Biochemist: A phenylalanine on a helix of our target, a bacterial SOUL heme-binding protein, sits ringed by side chains from a 67-residue minibinder.

The target sequence is: MRLAMITFGFLLVAQTVRAYESAYPMTEVGVCEIKTLPAGVVLRARSEKEYFRENNGLFRKLFEAIQQNQVPMTTPVEAGIRPGTMVFYLDPKSAERSDLRLGGGVERLERKERVVASVGIRGGYSKESFAENSETIEKWLKEQAGWRRVGEPYAVYWNSPFVIWFLKRSEVHLPVEKVELDSTQQR

The starting binder is: MDPDVDALLIGFQIDEDAKEVAKLGREAGKLPLLKEAVKQMIEIEQRPEMKARWKELLREIEKLERQ

The two are predicted to dock like this:
Amino acid sequence: MRLAMITFGFLLVAQTVRAYESAYPMTEVGVCEIKTLPAGVVLRARSEKEYFRENNGLFRKLFEAIQQNQVPMTTPVEAGIRPGTMVFYLDPKSAERSDLRLGGGVERLERKERVVASVGIRGGYSKESFAENSETIEKWLKEQAGWRRVGEPYAVYWNSPFVIWFLKRSEVHLPVEKVELDSTQQR
Amino acid sequence: MDPDVDALLIGFQIDEDAKEVAKLGREAGKLPLLKEAVKQMIEIEQRPEMKARWKELLREIEKLERQ
Repeated sequence: MRLAMITFGFLLVAQTVRAYESAYPMTEVGVCEIKTLPAGVVLRARSEKEYFRENNGLFRKLFEAIQQNQVPMTTPVEAGIRPGTMVFYLDPKSAERSDLRLGGGVERLERKERVVASVGIRGGYSKESFAENSETIEKWLKEQAGWRRVGEPYAVYWNSPFVIWFLKRSEVHLPVEKVELDSTQQR
Repeated sequence: MDPDVDALLIGFQIDEDAKEVAKLGREAGKLPLLKEAVKQMIEIEQRPEMKARWKELLREIEKLERQ
């Protein structure tokens, strides 16, 4: 009886976790790192409202685009704050398509390889968590010789809805670029 | 799970409005599937604030079912 109950629970977890392709590996919880994000193809929605404002329309625009084109959703989801943006990565098959029909406010973009400072987060998604971890990664970056910030922090959401809240993963990314060092600028 | 329902649940969890999610589910022709998935989320959600949000979504779905 106990063995059967364990087996049943494992199957349920396996079904919910395997639903999504991943665009790149996660940053480990509590770790700050510099990482390179691979080239990829995305759909991006934009709004005149900030991301955390109600009725920003970002998810609706992207949901309609993937539904109309029969494109599967992937992970992660990226959310930019000012201006409000949302990004879905295309899976490899969808990335090769030239026949996507996109409504106003959604664009297909090819992204080059890019570098971010990233902090790994466990727990529920919130504006407060984003703000706290943005401060964390910004402070951490100031201590990293050879790198400078080149953009605004954005949120990265990883998990399916069925992952229990204390196992949920997110990240804050801070776009960076490499800088040359000399003896007067060493940490 | 149905891809449209998966996407709607993700959108709701990253802060999309309950009325908007329910409306999108109906427009996608997935309202019954979304309803069942939301009931499952209510059963497993332990955070009171988020559980209340799932229940709000269920109420919006039920409103659309009566129209």

How do they fit together?

Structural biologist: Every structure and outcome I describe is computed, not measured. That phenylalanine is target F63, surrounded by binder D4, A7 and L8 from helix 1, and L24 and A28 from helix 2. Binder L9, I10 and M41 meet a target loop around P161.

Biochemist: Take I14Y as the first step. Would you keep it or drop it?

Structural biologist: Drop it; predicted binding suffers. Binder I14, in helix 1, nestles against target M86, Y125 and Y157, with a backbone hydrogen bond to Y51. The tyrosine variant cannot be placed reliably, perhaps because its ring is too bulky for that recess.

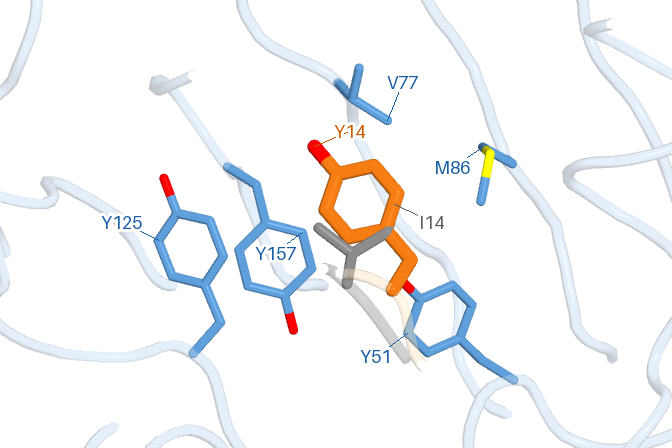
I14Y near target Y51, M86, Y125 and Y157, with the old side chain gray, the new one orange and target residues blue. Dashes in these pictures mark polar contacts in a single prediction; some don't hold up in repeat predictions, and the text doesn't count them.

Biochemist: Is L24Y an upgrade?

Structural biologist: No, a large predicted downgrade. Binder L24 lies against target F59, R60 and F63, and with tyrosine no dependable complex emerges. I infer that this snug, largely hydrophobic spot suits leucine better than a larger, polar-tipped ring.

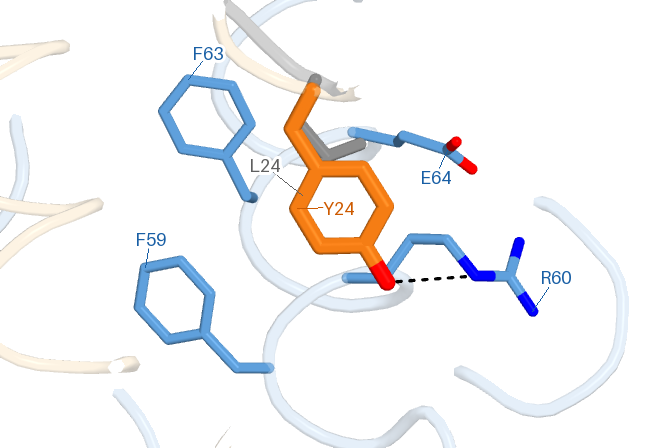
L24Y beside target F59, R60, F63 and E64.

Biochemist: How does binding shift, if at all, with Q13L+E16Q?

Structural biologist: It is predicted to shift downward. Binder Q13, in helix 1, touches target P161 and hydrogen-bonds to K168, while binder E16, in the following loop, rests on target F59. The variant's placement is uncertain, and neither substitution can be blamed alone.

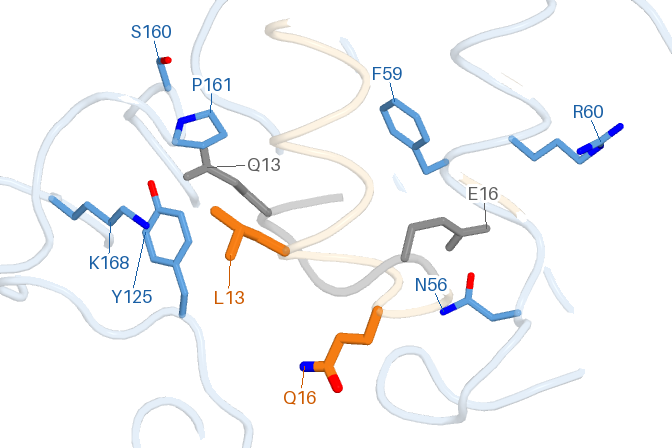
Q13L+E16Q with target F59, P161 and K168 among the neighbours.

Biochemist: Is complex formation favoured or disfavoured by E16D?

Structural biologist: Disfavoured, in the prediction. Aspartate keeps the charge but is one carbon shorter, so it may fail to reach target F59. There is no trustworthy pose to confirm that.

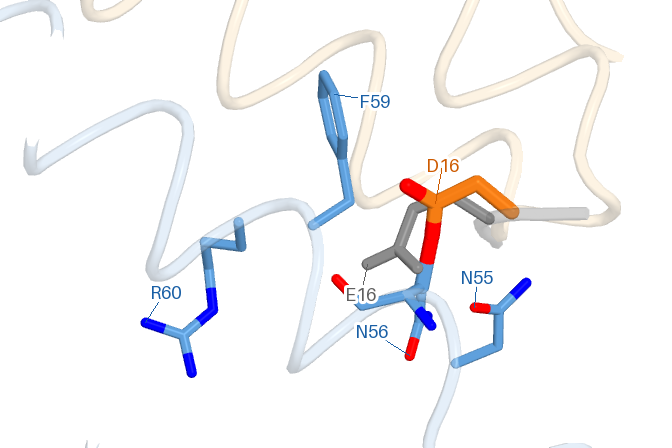
E16D near target N55, N56, F59 and R60.

Biochemist: Would you keep Q13M or drop it?

Structural biologist: Drop it; modelled binding suffers, and the starting design remains the current lead. Methionine touches target Y125, P161 and K168 but gives up the hydrogen bond to K168. Binder I10 also loses target Y20, and binder I14 loses target Y125. Those losses may outweigh the added packing.

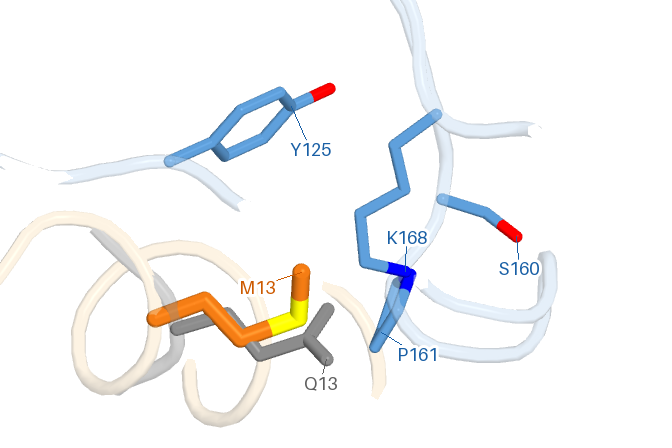
Q13M among target Y125, S160, P161 and K168.

Biochemist: Is D6R an upgrade?

Structural biologist: Yes, a large predicted upgrade, and it becomes the current lead. Binder D6, in helix 1, only grazes the target. Arginine lies against target Y20 and P161 and hydrogen-bonds to Y20, so its length and polar tip probably bridge a gap that aspartate cannot. Elsewhere, binder I14 gains target V77, and binder E27 forms a salt bridge with target R60.

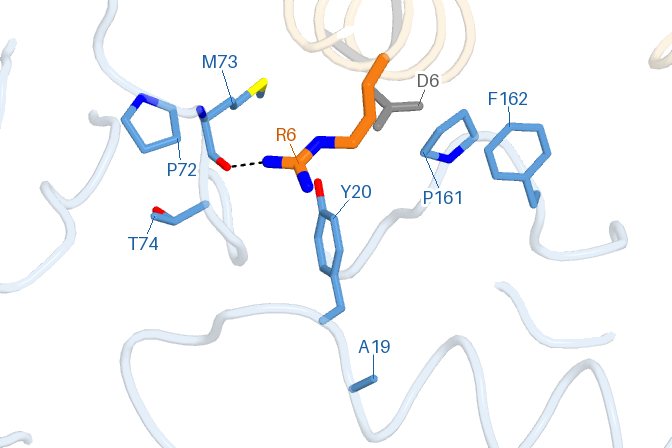
D6R near target Y20, M73, P161 and F162.

Biochemist: Can you tell me how binding shifts with M1R?

Structural biologist: Sharply downward, by the computation. Binder M1, at the chain's tip, touches target F162 in the starting design but has no consistent partner in the current lead. The variant has no reliable pose, and the contacts don't explain the loss.

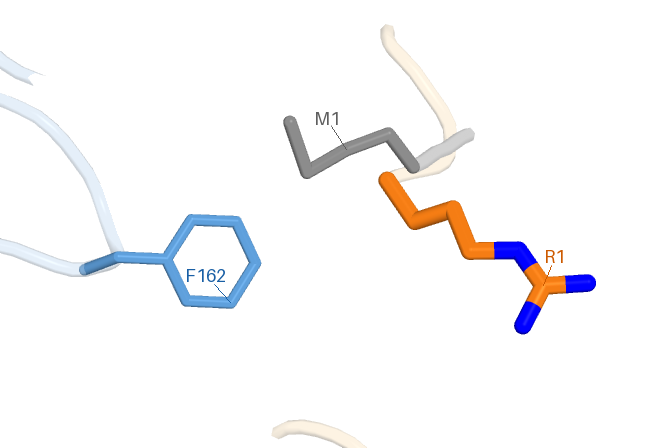
M1R overlaid on the earlier design's pose, with target F162.

Biochemist: Does D15G favour or disfavour the complex?

Structural biologist: It is predicted to favour it, so D15G joins D6R in the current lead. Neither residue at this binder loop position holds on to the target, although binder M41 picks up target F162. Glycine may let the loop turn more easily, but direct contacts offer no explanation.

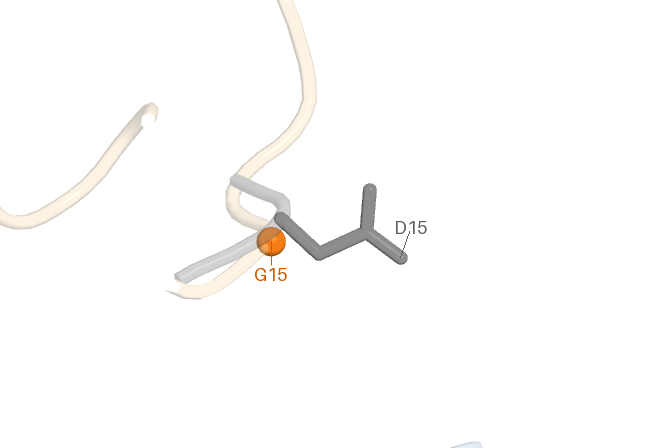
D15G, with no target residue close enough to draw.

Biochemist: Keep or drop E45N?

Structural biologist: Drop it; expected binding suffers badly. Binder E45, in the loop after helix 3, only brushes target W165, and the variant cannot be positioned with confidence. Losing the charge might matter, but so faint a contact doesn't account for the result.

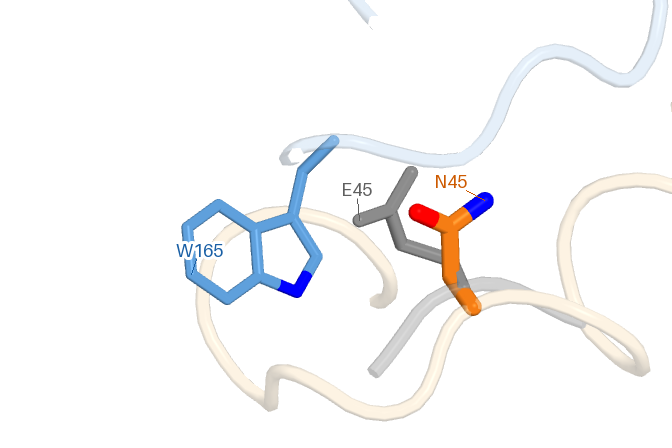
E45N overlaid on the earlier design's pose, with target W165.

Biochemist: Is Q13N+I44V an upgrade?

Structural biologist: No, more of a predicted sidegrade, so the current lead stands. Binder Q13 by now only skims the target, whereas asparagine hydrogen-bonds to target K168. In helix 3, shortening binder I44 loses its contact with target F162. The effects could cancel, or both could be small.

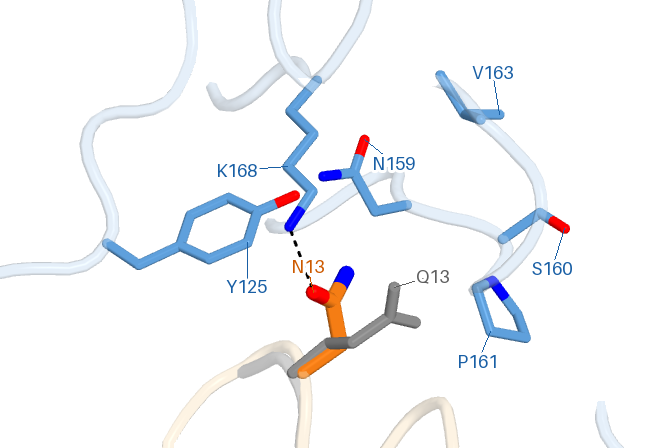
Q13N near target Y125, N159, P161 and K168.

Biochemist: Which way, if any, does binding shift with E16I+R47D?

Structural biologist: Upward, in the prediction, and both enter the current lead. Binder I16 keeps target F59 and adds N55 and N56, while neighbouring binder D17 gains packing and hydrogen bonds with N56. In the loop after helix 3, binder position 47 trades contact with target W165 for a salt bridge to K168.

Binder I14 loses target Y125, and binder M41 loses target F162. A better seated loop and complementary charge plausibly outweigh that, though this step doesn't separate the two substitutions.

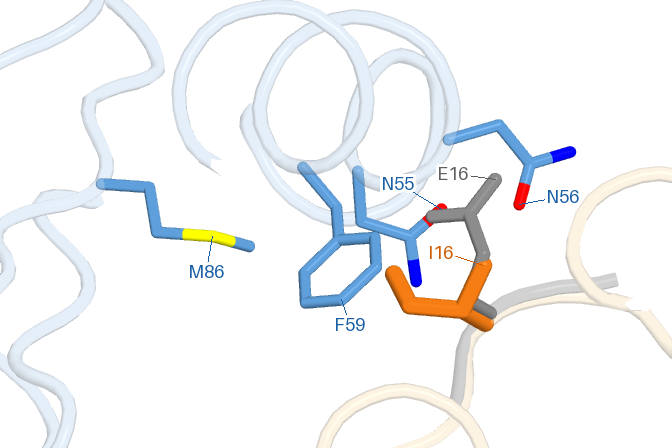
E16I beside target N55, N56, F59 and M86.

Biochemist: Is complex formation favoured or disfavoured by I16T?

Structural biologist: Neither, as modelled, so I16 stays. Threonine keeps target N56 and F59 but loses N55, and the salt bridge from binder D47 to target K168 disappears. A smaller branched side chain seems sufficient here, and that bridge looks dispensable.

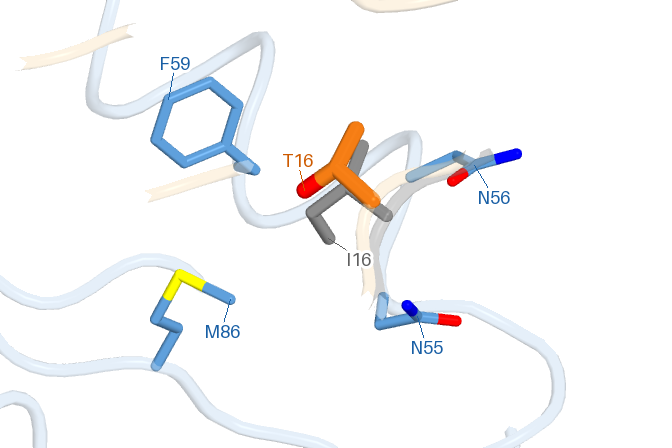
I16T beside target N55, N56, F59 and M86.

Biochemist: Would you keep D4N or drop it?

Structural biologist: Either way; predicted binding doesn't shift, and the current lead retains D4. Both side chains lean on target F63 and Q67 from helix 1, suggesting that shape matters more than charge here.

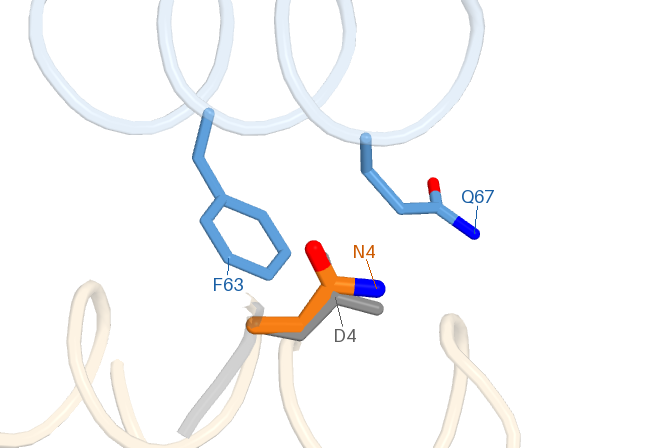
D4N next to target F63 and Q67.

Biochemist: Is Q13F an upgrade?

Structural biologist: No, a computed sidegrade, and it isn't carried forward. Binder Q13 now rests against target N159. Phenylalanine instead meets target Y125 and K168, while binder D47 loses its bridge to K168. The ring appears to exchange contacts without a net gain.

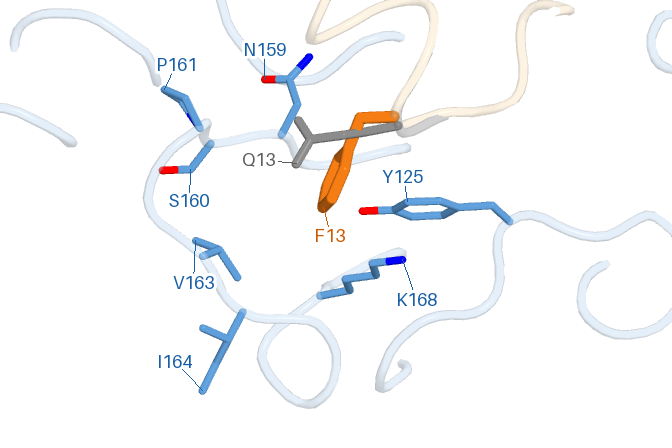
Q13F among target Y125, N159, P161 and K168.

Biochemist: How does binding shift, if at all, with G15A+E20H?

Structural biologist: It isn't expected to shift, so neither is adopted. Binder A15 makes a backbone hydrogen bond to target N55, which glycine hardly reaches. In helix 2, histidine preserves binder E20's contact with target N56, but the salt bridges from binder E20 and E27 to target R60 both go. Either the new bond compensates or those bridges contribute little.

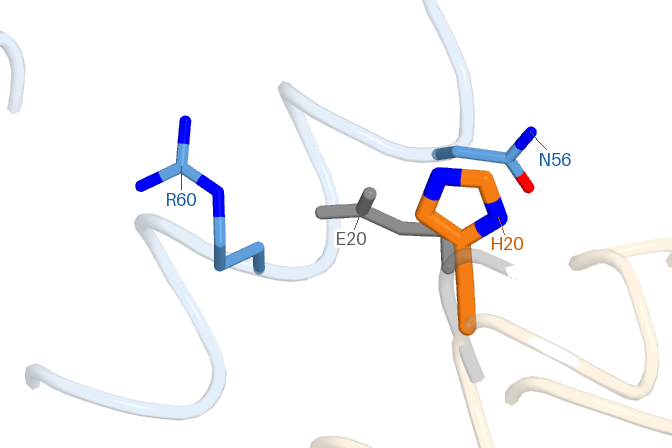
E20H near target N56 and R60.

Biochemist: Does Q13P favour or disfavour the complex?

Structural biologist: Neither; predicted formation is unaffected, and Q13 stays. Proline keeps the contact with target N159, binder L9 and I10 gain backbone hydrogen bonds to N159, and binder L8 reaches target F59. Proline often disrupts helices, but may be tolerated this near the end of helix 1.

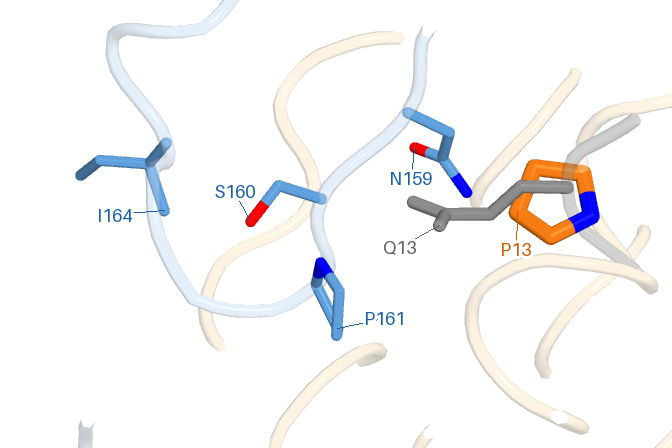
Q13P beside target N159, S160, P161 and I164.

Biochemist: Keep or drop Q13R?

Structural biologist: Either way; computed binding holds level, so the current lead is unchanged. Arginine replaces glutamine's packing against target N159 with glancing contacts around Y125, N159, I164, W165 and K168. In this background, the position seems to contribute little.

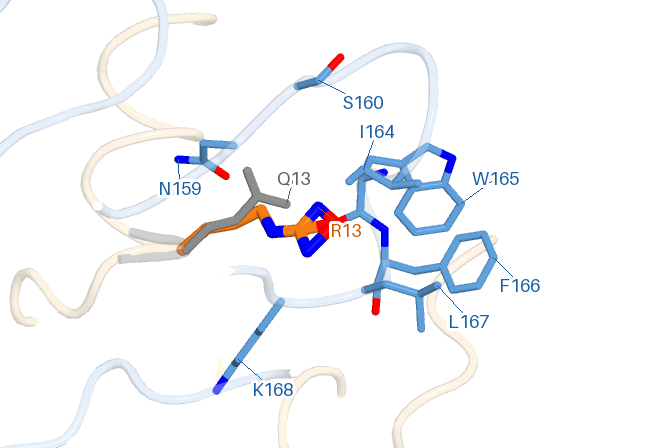
Q13R near target N159, I164, W165 and K168.

Biochemist: Is A28T+E45Y an upgrade?

Structural biologist: No, a sidegrade in the prediction, and neither is retained. In helix 2, binder T28 keeps target F63 and adds Q67. Binder E45, which now forms a salt bridge with target K168, gives way to a tyrosine that touches target I164 and hydrogen-bonds to the backbone of V163. Binder R6 loses its packing against target Y20, and binder D47 its bridge, so gains and losses may balance.

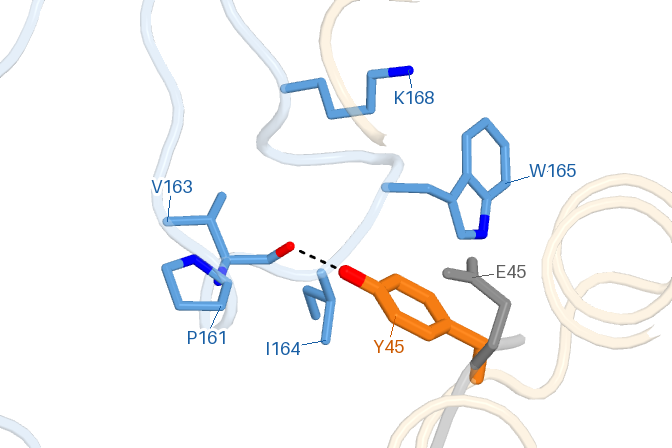
E45Y near target V163, I164, W165 and K168.

Biochemist: Which design ranks best overall?

Structural biologist: The one carrying D6R+D15G+E16I+R47D, with a confidently modelled interface and far better predicted binding than the start.

Its sequence is: MDPDVRALLIGFQIGIDAKEVAKLGREAGKLPLLKEAVKQMIEIEQDPEMKARWKELLREIEKLERQ

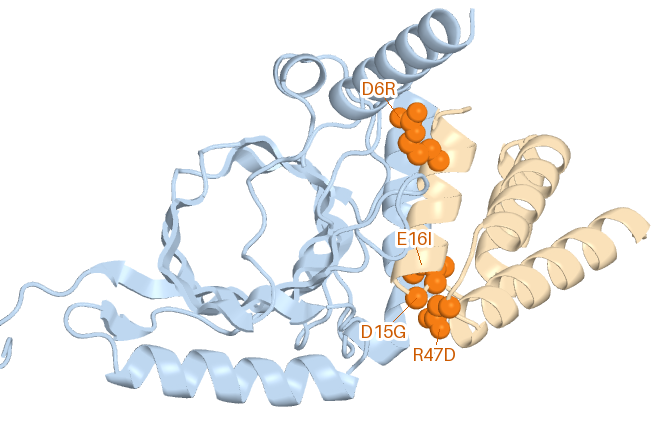
The whole final complex, with the target pale blue, the binder pale orange and side chains that differ from the start as orange spheres.

Biochemist: So what does this target want from a binder?

Structural biologist: The predictions favour a core of aliphatic contacts: binder A7, L8, L24 and A28 around target F63, binder L9, I10 and M41 on target P161, and binder I14 against target V77, Y157 and N159. The clearest gain comes from arginine at binder position 6, long enough to reach target Y20 and P161.

They also favour glycine at binder position 15, and isoleucine at 16 against target N56 and F59, introduced together with aspartate at 47 near target K168. Threonine serves about as well at 16. Position 4 accepts aspartate or asparagine, and 13 tolerates varied side chains in the best design, although methionine hurts in the starting one.

They argue against tyrosine at binder positions 14 and 24, aspartate at 16 and, for less clear reasons, M1R and E45N. Extra contacts around the rim don't by themselves improve predicted binding.